The target is a DUF4440 domain-containing protein from Panagrolaimus: MTFSKEEAEKVKKHFHDETMKYFMAKDVKGLTSLYHPDAVLIHQGKWCAYGTDEISKKNEEIVNMTWDFDIKEVSTEATGDGKFVVHKSEFTGKQDPSKKGWFAQIYMKGEDGKYLIVHDIFSM

The starting binder is a nanobody, numbered sequentially along its chain: EVQLLESGGGLVQAGDSLRLSCAASGRGFSFLNFGWFRQAPGKEREFVAAIDSSDGSTYYADSVKGRFTISRDNAKNTVYLQMNSLKPEDTAIYYCAAGFSWSSSGVSRADEYYYWGQGTQVTVSS

Predicted structure:
Amino acid sequence: MTFSKEEAEKVKKHFHDETMKYFMAKDVKGLTSLYHPDAVLIHQGKWCAYGTDEISKKNEEIVNMTWDFDIKEVSTEATGDGKFVVHKSEFTGKQDPSKKGWFAQIYMKGEDGKYLIVHDIFSM
Amino acid sequence: EVQLLESGGGLVQAGDSLRLSCAASGRGFSFLNFGWFRQAPGKEREFVAAIDSSDGSTYYADSVKGRFTISRDNAKNTVYLQMNSLKPEDTAIYYCAAGFSWSSSGVSRADEYYYWGQGTQVTVSS
């Protein structure tokens, strides 16, 4: 049985809502808890953070940014077994439209049935 | 932290109008979807209306469609519920709520809203 589009969208919605909740609260530990211990967070062409310690340090910077973006989903797709969900979006700054870019995230289902971010890349 | 404060409730006669306001404070207003819910004594909380943050799409419960209008003023960080042709059945505490995104059928689900106001009482006498 193939993992449905609706199921993939629920996984993406979970990460969207949790990320925004933690970002608005400036909760670095919450943001970092969404990542797999072996995850990577990549600012394309700039830097790469591997693992929760390095990602946490980047999240300290990220939670203090004053970003106000329009986000448009490009796609959310899953492998047939639902082990991986891939989400892609574009963003544009509401007050500064020259601030635009994209991001892509891969969520991986663990043995306990819960997903974590294993790969997170953005360009800006 | 997002905080929501409702105002504009009161006692009115059937057929009257009221306008509820929900002032939002904290950061991130532009990312928030807003909804109005209500709870009458002895009943479960029910969905009334919602407005999307990105495209401004509005949604209404069947019981209020055509009578109530939700709107937002981004400059004032405020959401409104214009309630026309009020009926005694509209008597309830009205809550403003905010969330980030909805599942495909989630606009009316209270568990998709993460921030809630304290509520404002609307009483419609016959």
């Amino acid at each position: 049985m193939t993992f449905s589009k609706e199921e993939a969208e629920k996984v993406k919605k979970h990460f969207h809502d949790e990320t925004m909740k933690y970002f608005m609260a400036k909760d670095v530990k919450g943001l970092t808890s969404l990542y797999h211990p072996d995850a990577v967070l990549i600012h394309q062409g700039k830097w790469c953070a591997y693992g929760t310690d390095e990602i946490s340090k980047k999240n300290e910077e990220i939670v203090n940014m004053t970003w106000d973006f329009d986000i448009k989903e490009v796609s959310t797709e899953a492998t047939g077994d639902g082990k991986f969900v891939v989400h892609k979006s574009e963003f544009t700054g509401k007050q500064d439209p020259s601030k635009k870019g994209w991001f892509a995230q891969i969520y991986m289902k663990g043995e306990d049935g819960k997903y974590l971010i294993v790969h997170d890349i953005f360009s800006m | 932290e997002v905080q929501l404060l409702e105002s504009g409730g009161g006692l009115v006669q059937a057929g009257d109008s009221l306008r509820l306001s929900c002032a939002a404070s904290g950061r991130g207003f532009s990312f928030l979807n807003f909804g109005w819910f209500r709870q009458a004594p002895g009943k479960e909380r029910e969905f009334v209306a919602a407005i999307d943050s990105s495209d401004g799409s509005t949604y209404y419960a069947d019981s209020v469609k055509g009578r109530f209008t939700i709107s937002r003023d981004n400059a004032k960080n405020t959401v409104y519920l214009q309630m026309n042709s009020l009926k005694p059945e509209d008597t309830a505490i009205y809550y403003c709520a905010a969330g980030f995104s909805w599942s495909s059928s989630g606009v009316s689900r209270a568990d998709e809203y993460y921030y809630w106001g304290q509520g404002t009482q609307v009483t419609v006498s016959s």

Every structure and every change in binding described here is a prediction, not a measurement.

If we make G28Y in the binder's CDR1 loop and S101L in its CDR3 loop, do we lose affinity? The starting design has no reliable placement on the target, so neither Gly28 nor Ser101 has known contacts. Yes, predicted affinity falls. Both mutations add bulk and nonpolar surface, but the mutant cannot be placed either, and we cannot tell which is responsible. The starting design remains the running best.

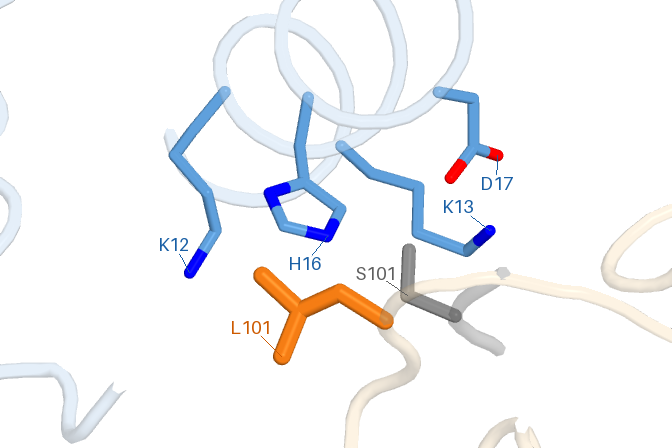
S101L is shown near target Lys12, Lys13, His16 and Asp17, with the old side chain in gray, the new one in orange and the target's residues in blue. Only one of the repeated predictions is pictured each time, with dashes for its possible hydrogen bonds; a bond that most other predictions lack is treated as absent in the text.

Would R27W, in CDR1, help or hurt the interaction with the target? Binder Arg27 has no partner we can trust in the starting model. It is predicted to hurt, and Arg27 stays. The tryptophan version also lacks a clear binding position. Losing a flexible, positively charged hydrogen-bond donor may matter, though no contacts here establish that.

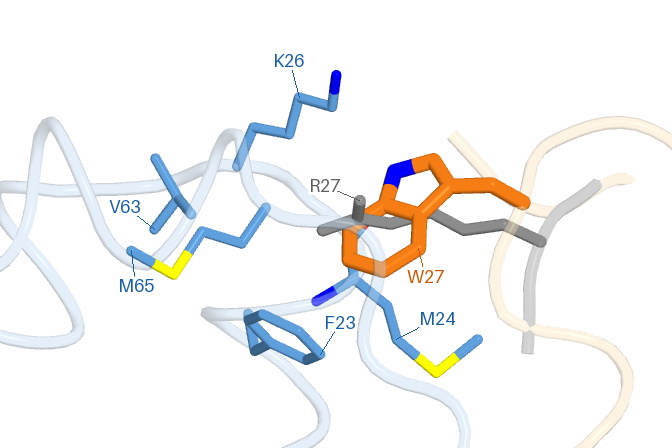
R27W is shown with target Phe23, Met24, Lys26, Val63 and Met65.

What does Y114N, in CDR3, do to affinity for the target? The contacts of binder Tyr114 are likewise undefined. It leaves predicted affinity about unchanged and is not carried forward. Trading the aromatic ring for a small amide does not settle where the binder sits.

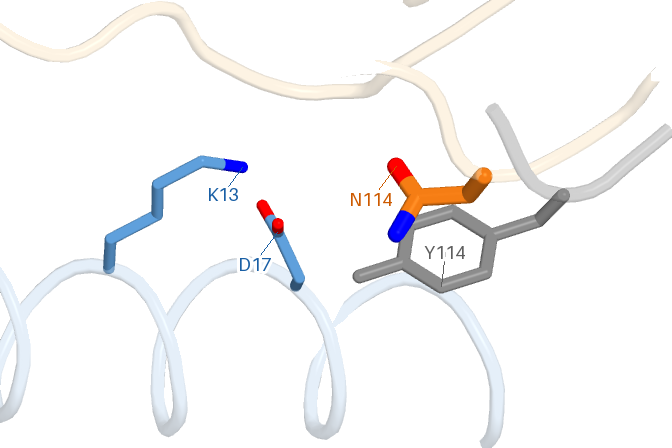
Y114N is shown with target Lys13 and Asp17.

Imagine a binder that differs from the running best only by G28F and S30E, at CDR1 positions with no established contacts. How would its affinity compare? It is predicted to be lower, so both are dropped. The pair adds a ring and a negative charge, but the placement stays uncertain and offers no explanation.

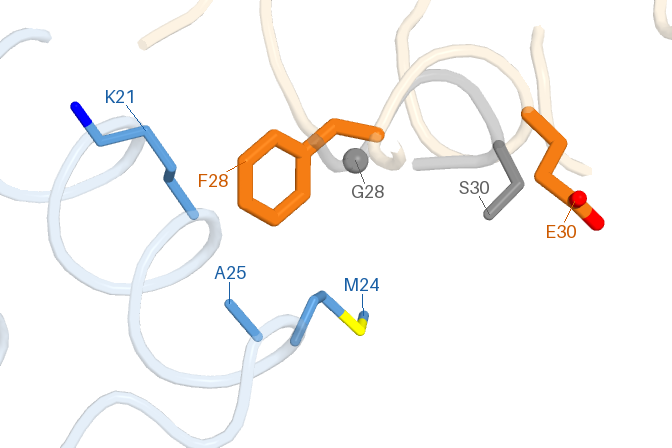
G28F and S30E are shown near target Lys21, Met24 and Ala25, with the old binder laid onto the new pose.

True or false: S103R with Y115K makes this a weaker binder? Ser103 and Tyr115 lie in CDR3, and neither can be assigned a target partner. True, it is predicted to be weaker, and the pair is set aside. Both mutations add positive charge, but without a dependable model of the complex we cannot say that charge is the cause.

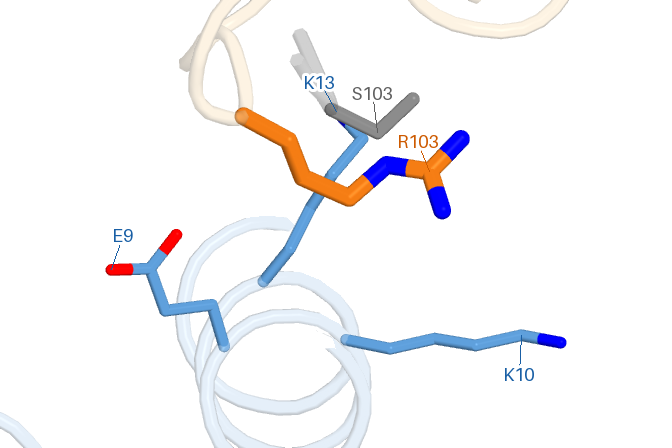
S103R is shown with target Glu9, Lys10 and Lys13.

Will the target be bound less tightly after S101R and Y115E? These put opposite charges into CDR3, replacing residues whose contacts are unresolved. Yes, less tightly, according to the prediction. The binder again finds no convincing position, so the loss is unexplained and the starting design stands.

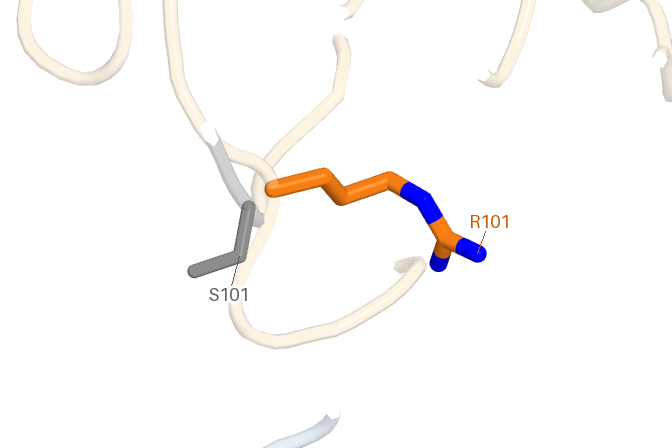
S101R is shown with the old binder laid onto the new pose and no target residue close enough to draw.

If we make Y114F, do we lose affinity? This removes only the hydroxyl from CDR3's Tyr114, whose partners are unknown. No, predicted affinity is kept. Phe114 is modelled resting against target Asp17, but that contact brings no clear advantage, and the running best keeps its tyrosine.

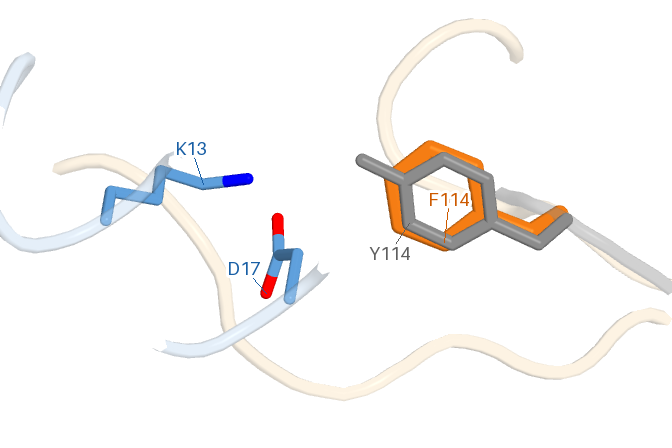
Y114F is shown with target Lys13 and Asp17.

Would F31M, in CDR1, help or hurt? Binder Phe31 has no reliable contacts for comparison. It is predicted to help, and the mutant becomes the running best. The binder now has a defined position, with Met31 lying against target Met20, Asp68 and Phe69. Methionine is still hydrophobic but can bend, so it probably fits this surface more easily than a rigid ring.

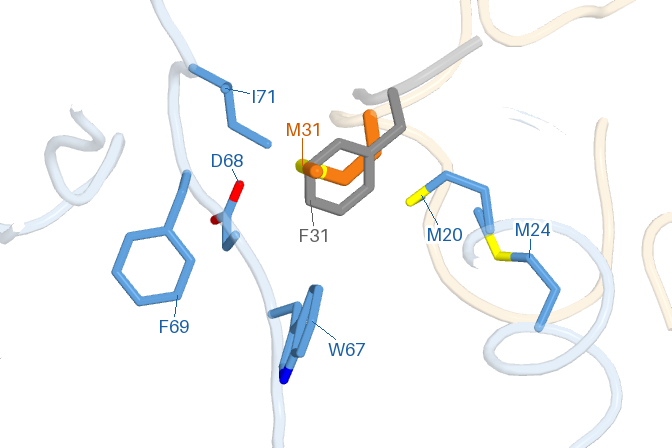
F31M is shown with target Met20, Met24, Trp67, Asp68, Phe69 and Ile71.

What does W102R do to affinity? In the running best, Trp102 of CDR3 makes no consistent contact with the target. It leaves predicted affinity roughly where it was, and Trp102 stays. Arg102 only grazes target His16, which suggests that neither side chain contributes much directly.

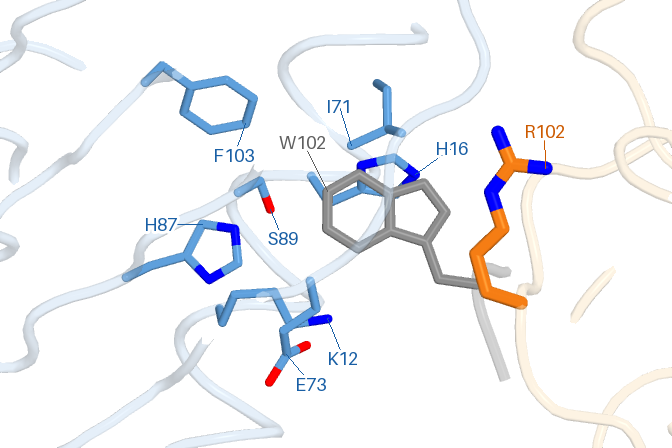
W102R is shown with target residues including Lys12, His16, Ile71 and Glu73.

Imagine changing the running best only by S53N, in CDR2, where Ser53 makes a backbone hydrogen bond to target Lys94. How would affinity compare? It is predicted to be higher, and S53N is carried forward alongside F31M. Asn53 makes the same backbone bond, so the contacts do not explain the gain. Asparagine may simply suit the shape of the loop better.

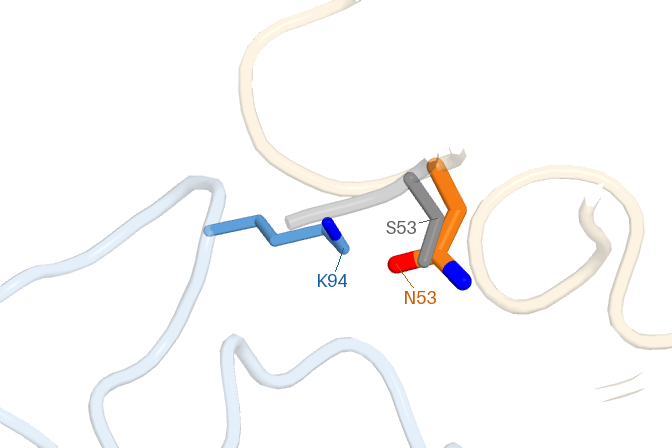
S53N is shown with target Lys94.

True or false: L32W weakens binding? Leu32, in CDR1, sits against target Met24. True, predicted binding becomes far weaker, and Leu32 is retained. With tryptophan there, the binder can no longer be placed reliably. A likely reason is that the large ring cannot fit where leucine meets the methionine.

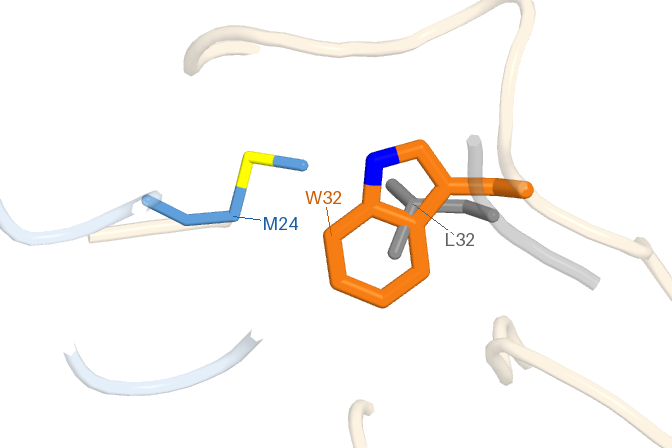
L32W is shown with target Met24.

Will the target be bound less tightly after W102Y? In the current running best, CDR3's Trp102 just brushes target Lys13. Yes, predicted binding is less tight, and the mutation is dropped. Tyr102 makes the same glancing contact, so the contacts do not tell us why tyrosine costs something when arginine, on the previous running best, did not.

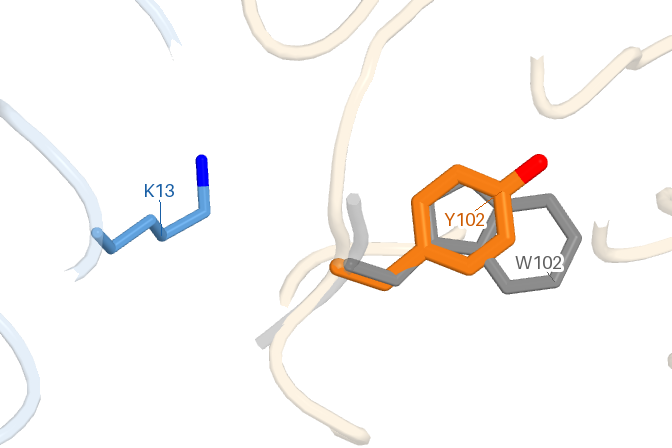
W102Y is shown with target Lys13.

If we make D55G in CDR2 and S108G in CDR3, do we lose affinity? Neither Asp55 nor Ser108 is in lasting contact with the target. No, we gain a great deal of predicted affinity, and both mutations join the running best. The glycines make no lasting contact either, but binder Phe100 gains a backbone hydrogen bond to target His16. Glycine allows backbone angles that other residues resist, which may let the loops settle better against the target. Since the mutations come together, neither can take the credit alone.

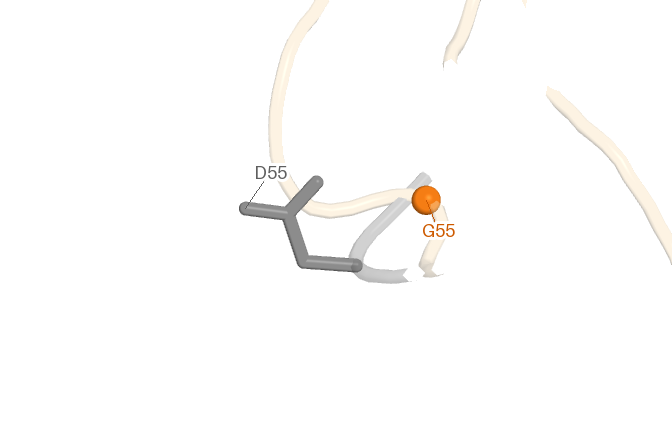
D55G is shown with no target residue close enough to draw.

Would S104R with Y114N, both in CDR3, help or hurt? Binder Ser104 has no regular partner, while Tyr114 now leans on target Lys21. The pair is predicted to hurt and is not kept. Arg104 only skims target Glu6, and Asn114 loses the contact with Lys21. An aromatic ring can cover the nonpolar stem of a lysine, so its removal is a plausible cost. However, Y114N alone was about neutral in the starting design, and S104R may bear some or all of the blame.

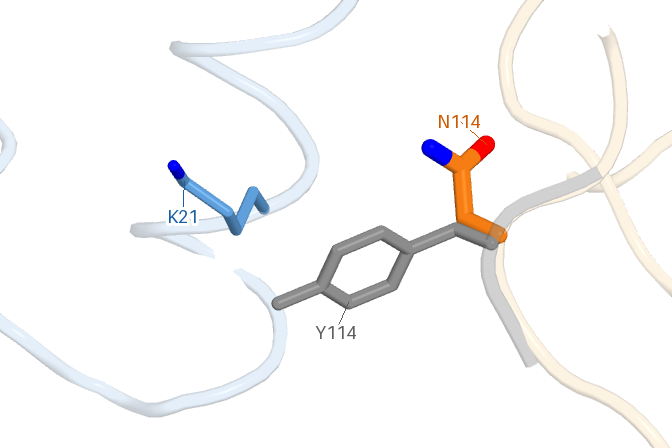
Y114N is shown with target Lys21.

What does L32F do to affinity? CDR1's Leu32 still rests against target Met24. It lowers predicted affinity sharply, and the running best stays as it is. Phe32 holds no stable contact with the target. Its neighbor Met31 picks up target Met24 but loses Phe69 and Ile71, and binder Phe100 loses its backbone bond to target His16. Together with L32W, this suggests that an aromatic ring is too bulky here and disturbs the fit well beyond its own position.

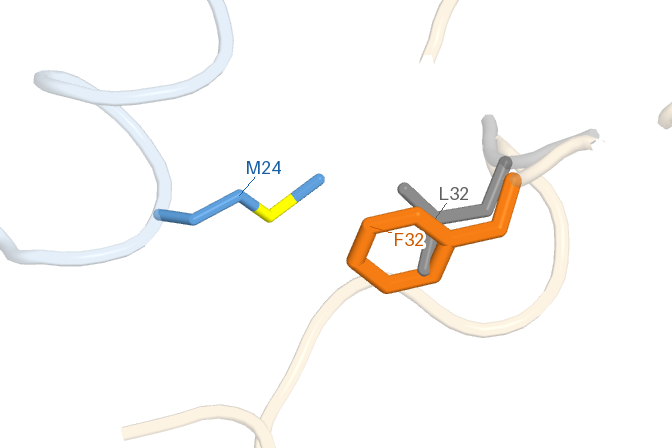
L32F is shown with target Met24.

The best design overall carries F31M, S53N, D55G and S108G. It has a confidently modelled interface and is predicted to bind far better than the start.

Its sequence is: EVQLLESGGGLVQAGDSLRLSCAASGRGFSMLNFGWFRQAPGKEREFVAAIDNSGGSTYYADSVKGRFTISRDNAKNTVYLQMNSLKPEDTAIYYCAAGFSWSSSGVGRADEYYYWGQGTQVTVSS

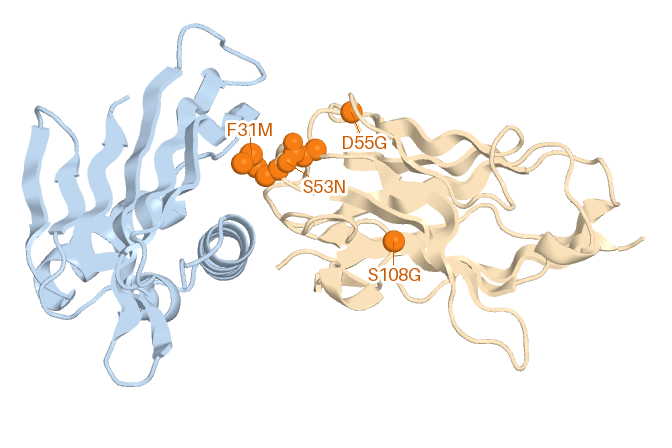
The whole final complex is shown with the target in pale blue, the binder in pale orange and the side chains that differ from the start as orange spheres.

The predictions favor a binder that covers the hydrophobic surface around target Met20 and Met24 with side chains of suitable shape. At binder position 31 they prefer flexible methionine to phenylalanine, and in the final model it lies against target Met20, Trp67, Asp68, Phe69 and Ile71. At position 32 they prefer leucine, which meets target Met24. Binder Phe100 adds a ring against target Asp17, Met20, Lys21 and Met24, along with its backbone bond to His16, and binder Tyr114 covers target Lys21.

Polar contacts surround this patch. Binder Arg27 hydrogen-bonds to the backbone of target Phe23, Val63 and Met65, despite the like charge of nearby target Lys26. Binder Ser30 bonds to target Asp68, and both Ser30 and Asn53 make backbone bonds to target Lys94. In CDR3, Ser101 bonds to target Lys13 and Asp17, while Ser103 rests against that lysine and Glu112 forms a salt bridge with it. The serines were changed only in paired mutations, and Phe100 and Glu112 never, so their individual roles are read from the model.

The predictions therefore favor keeping arginine at binder position 27, small hydrogen-bonding side chains at 30 and 101, asparagine at 53, and the glycines at 55 and 108 as a pair. They argue against tryptophan at 27, tyrosine at 102 and, most strongly, a bulky aromatic ring at 32.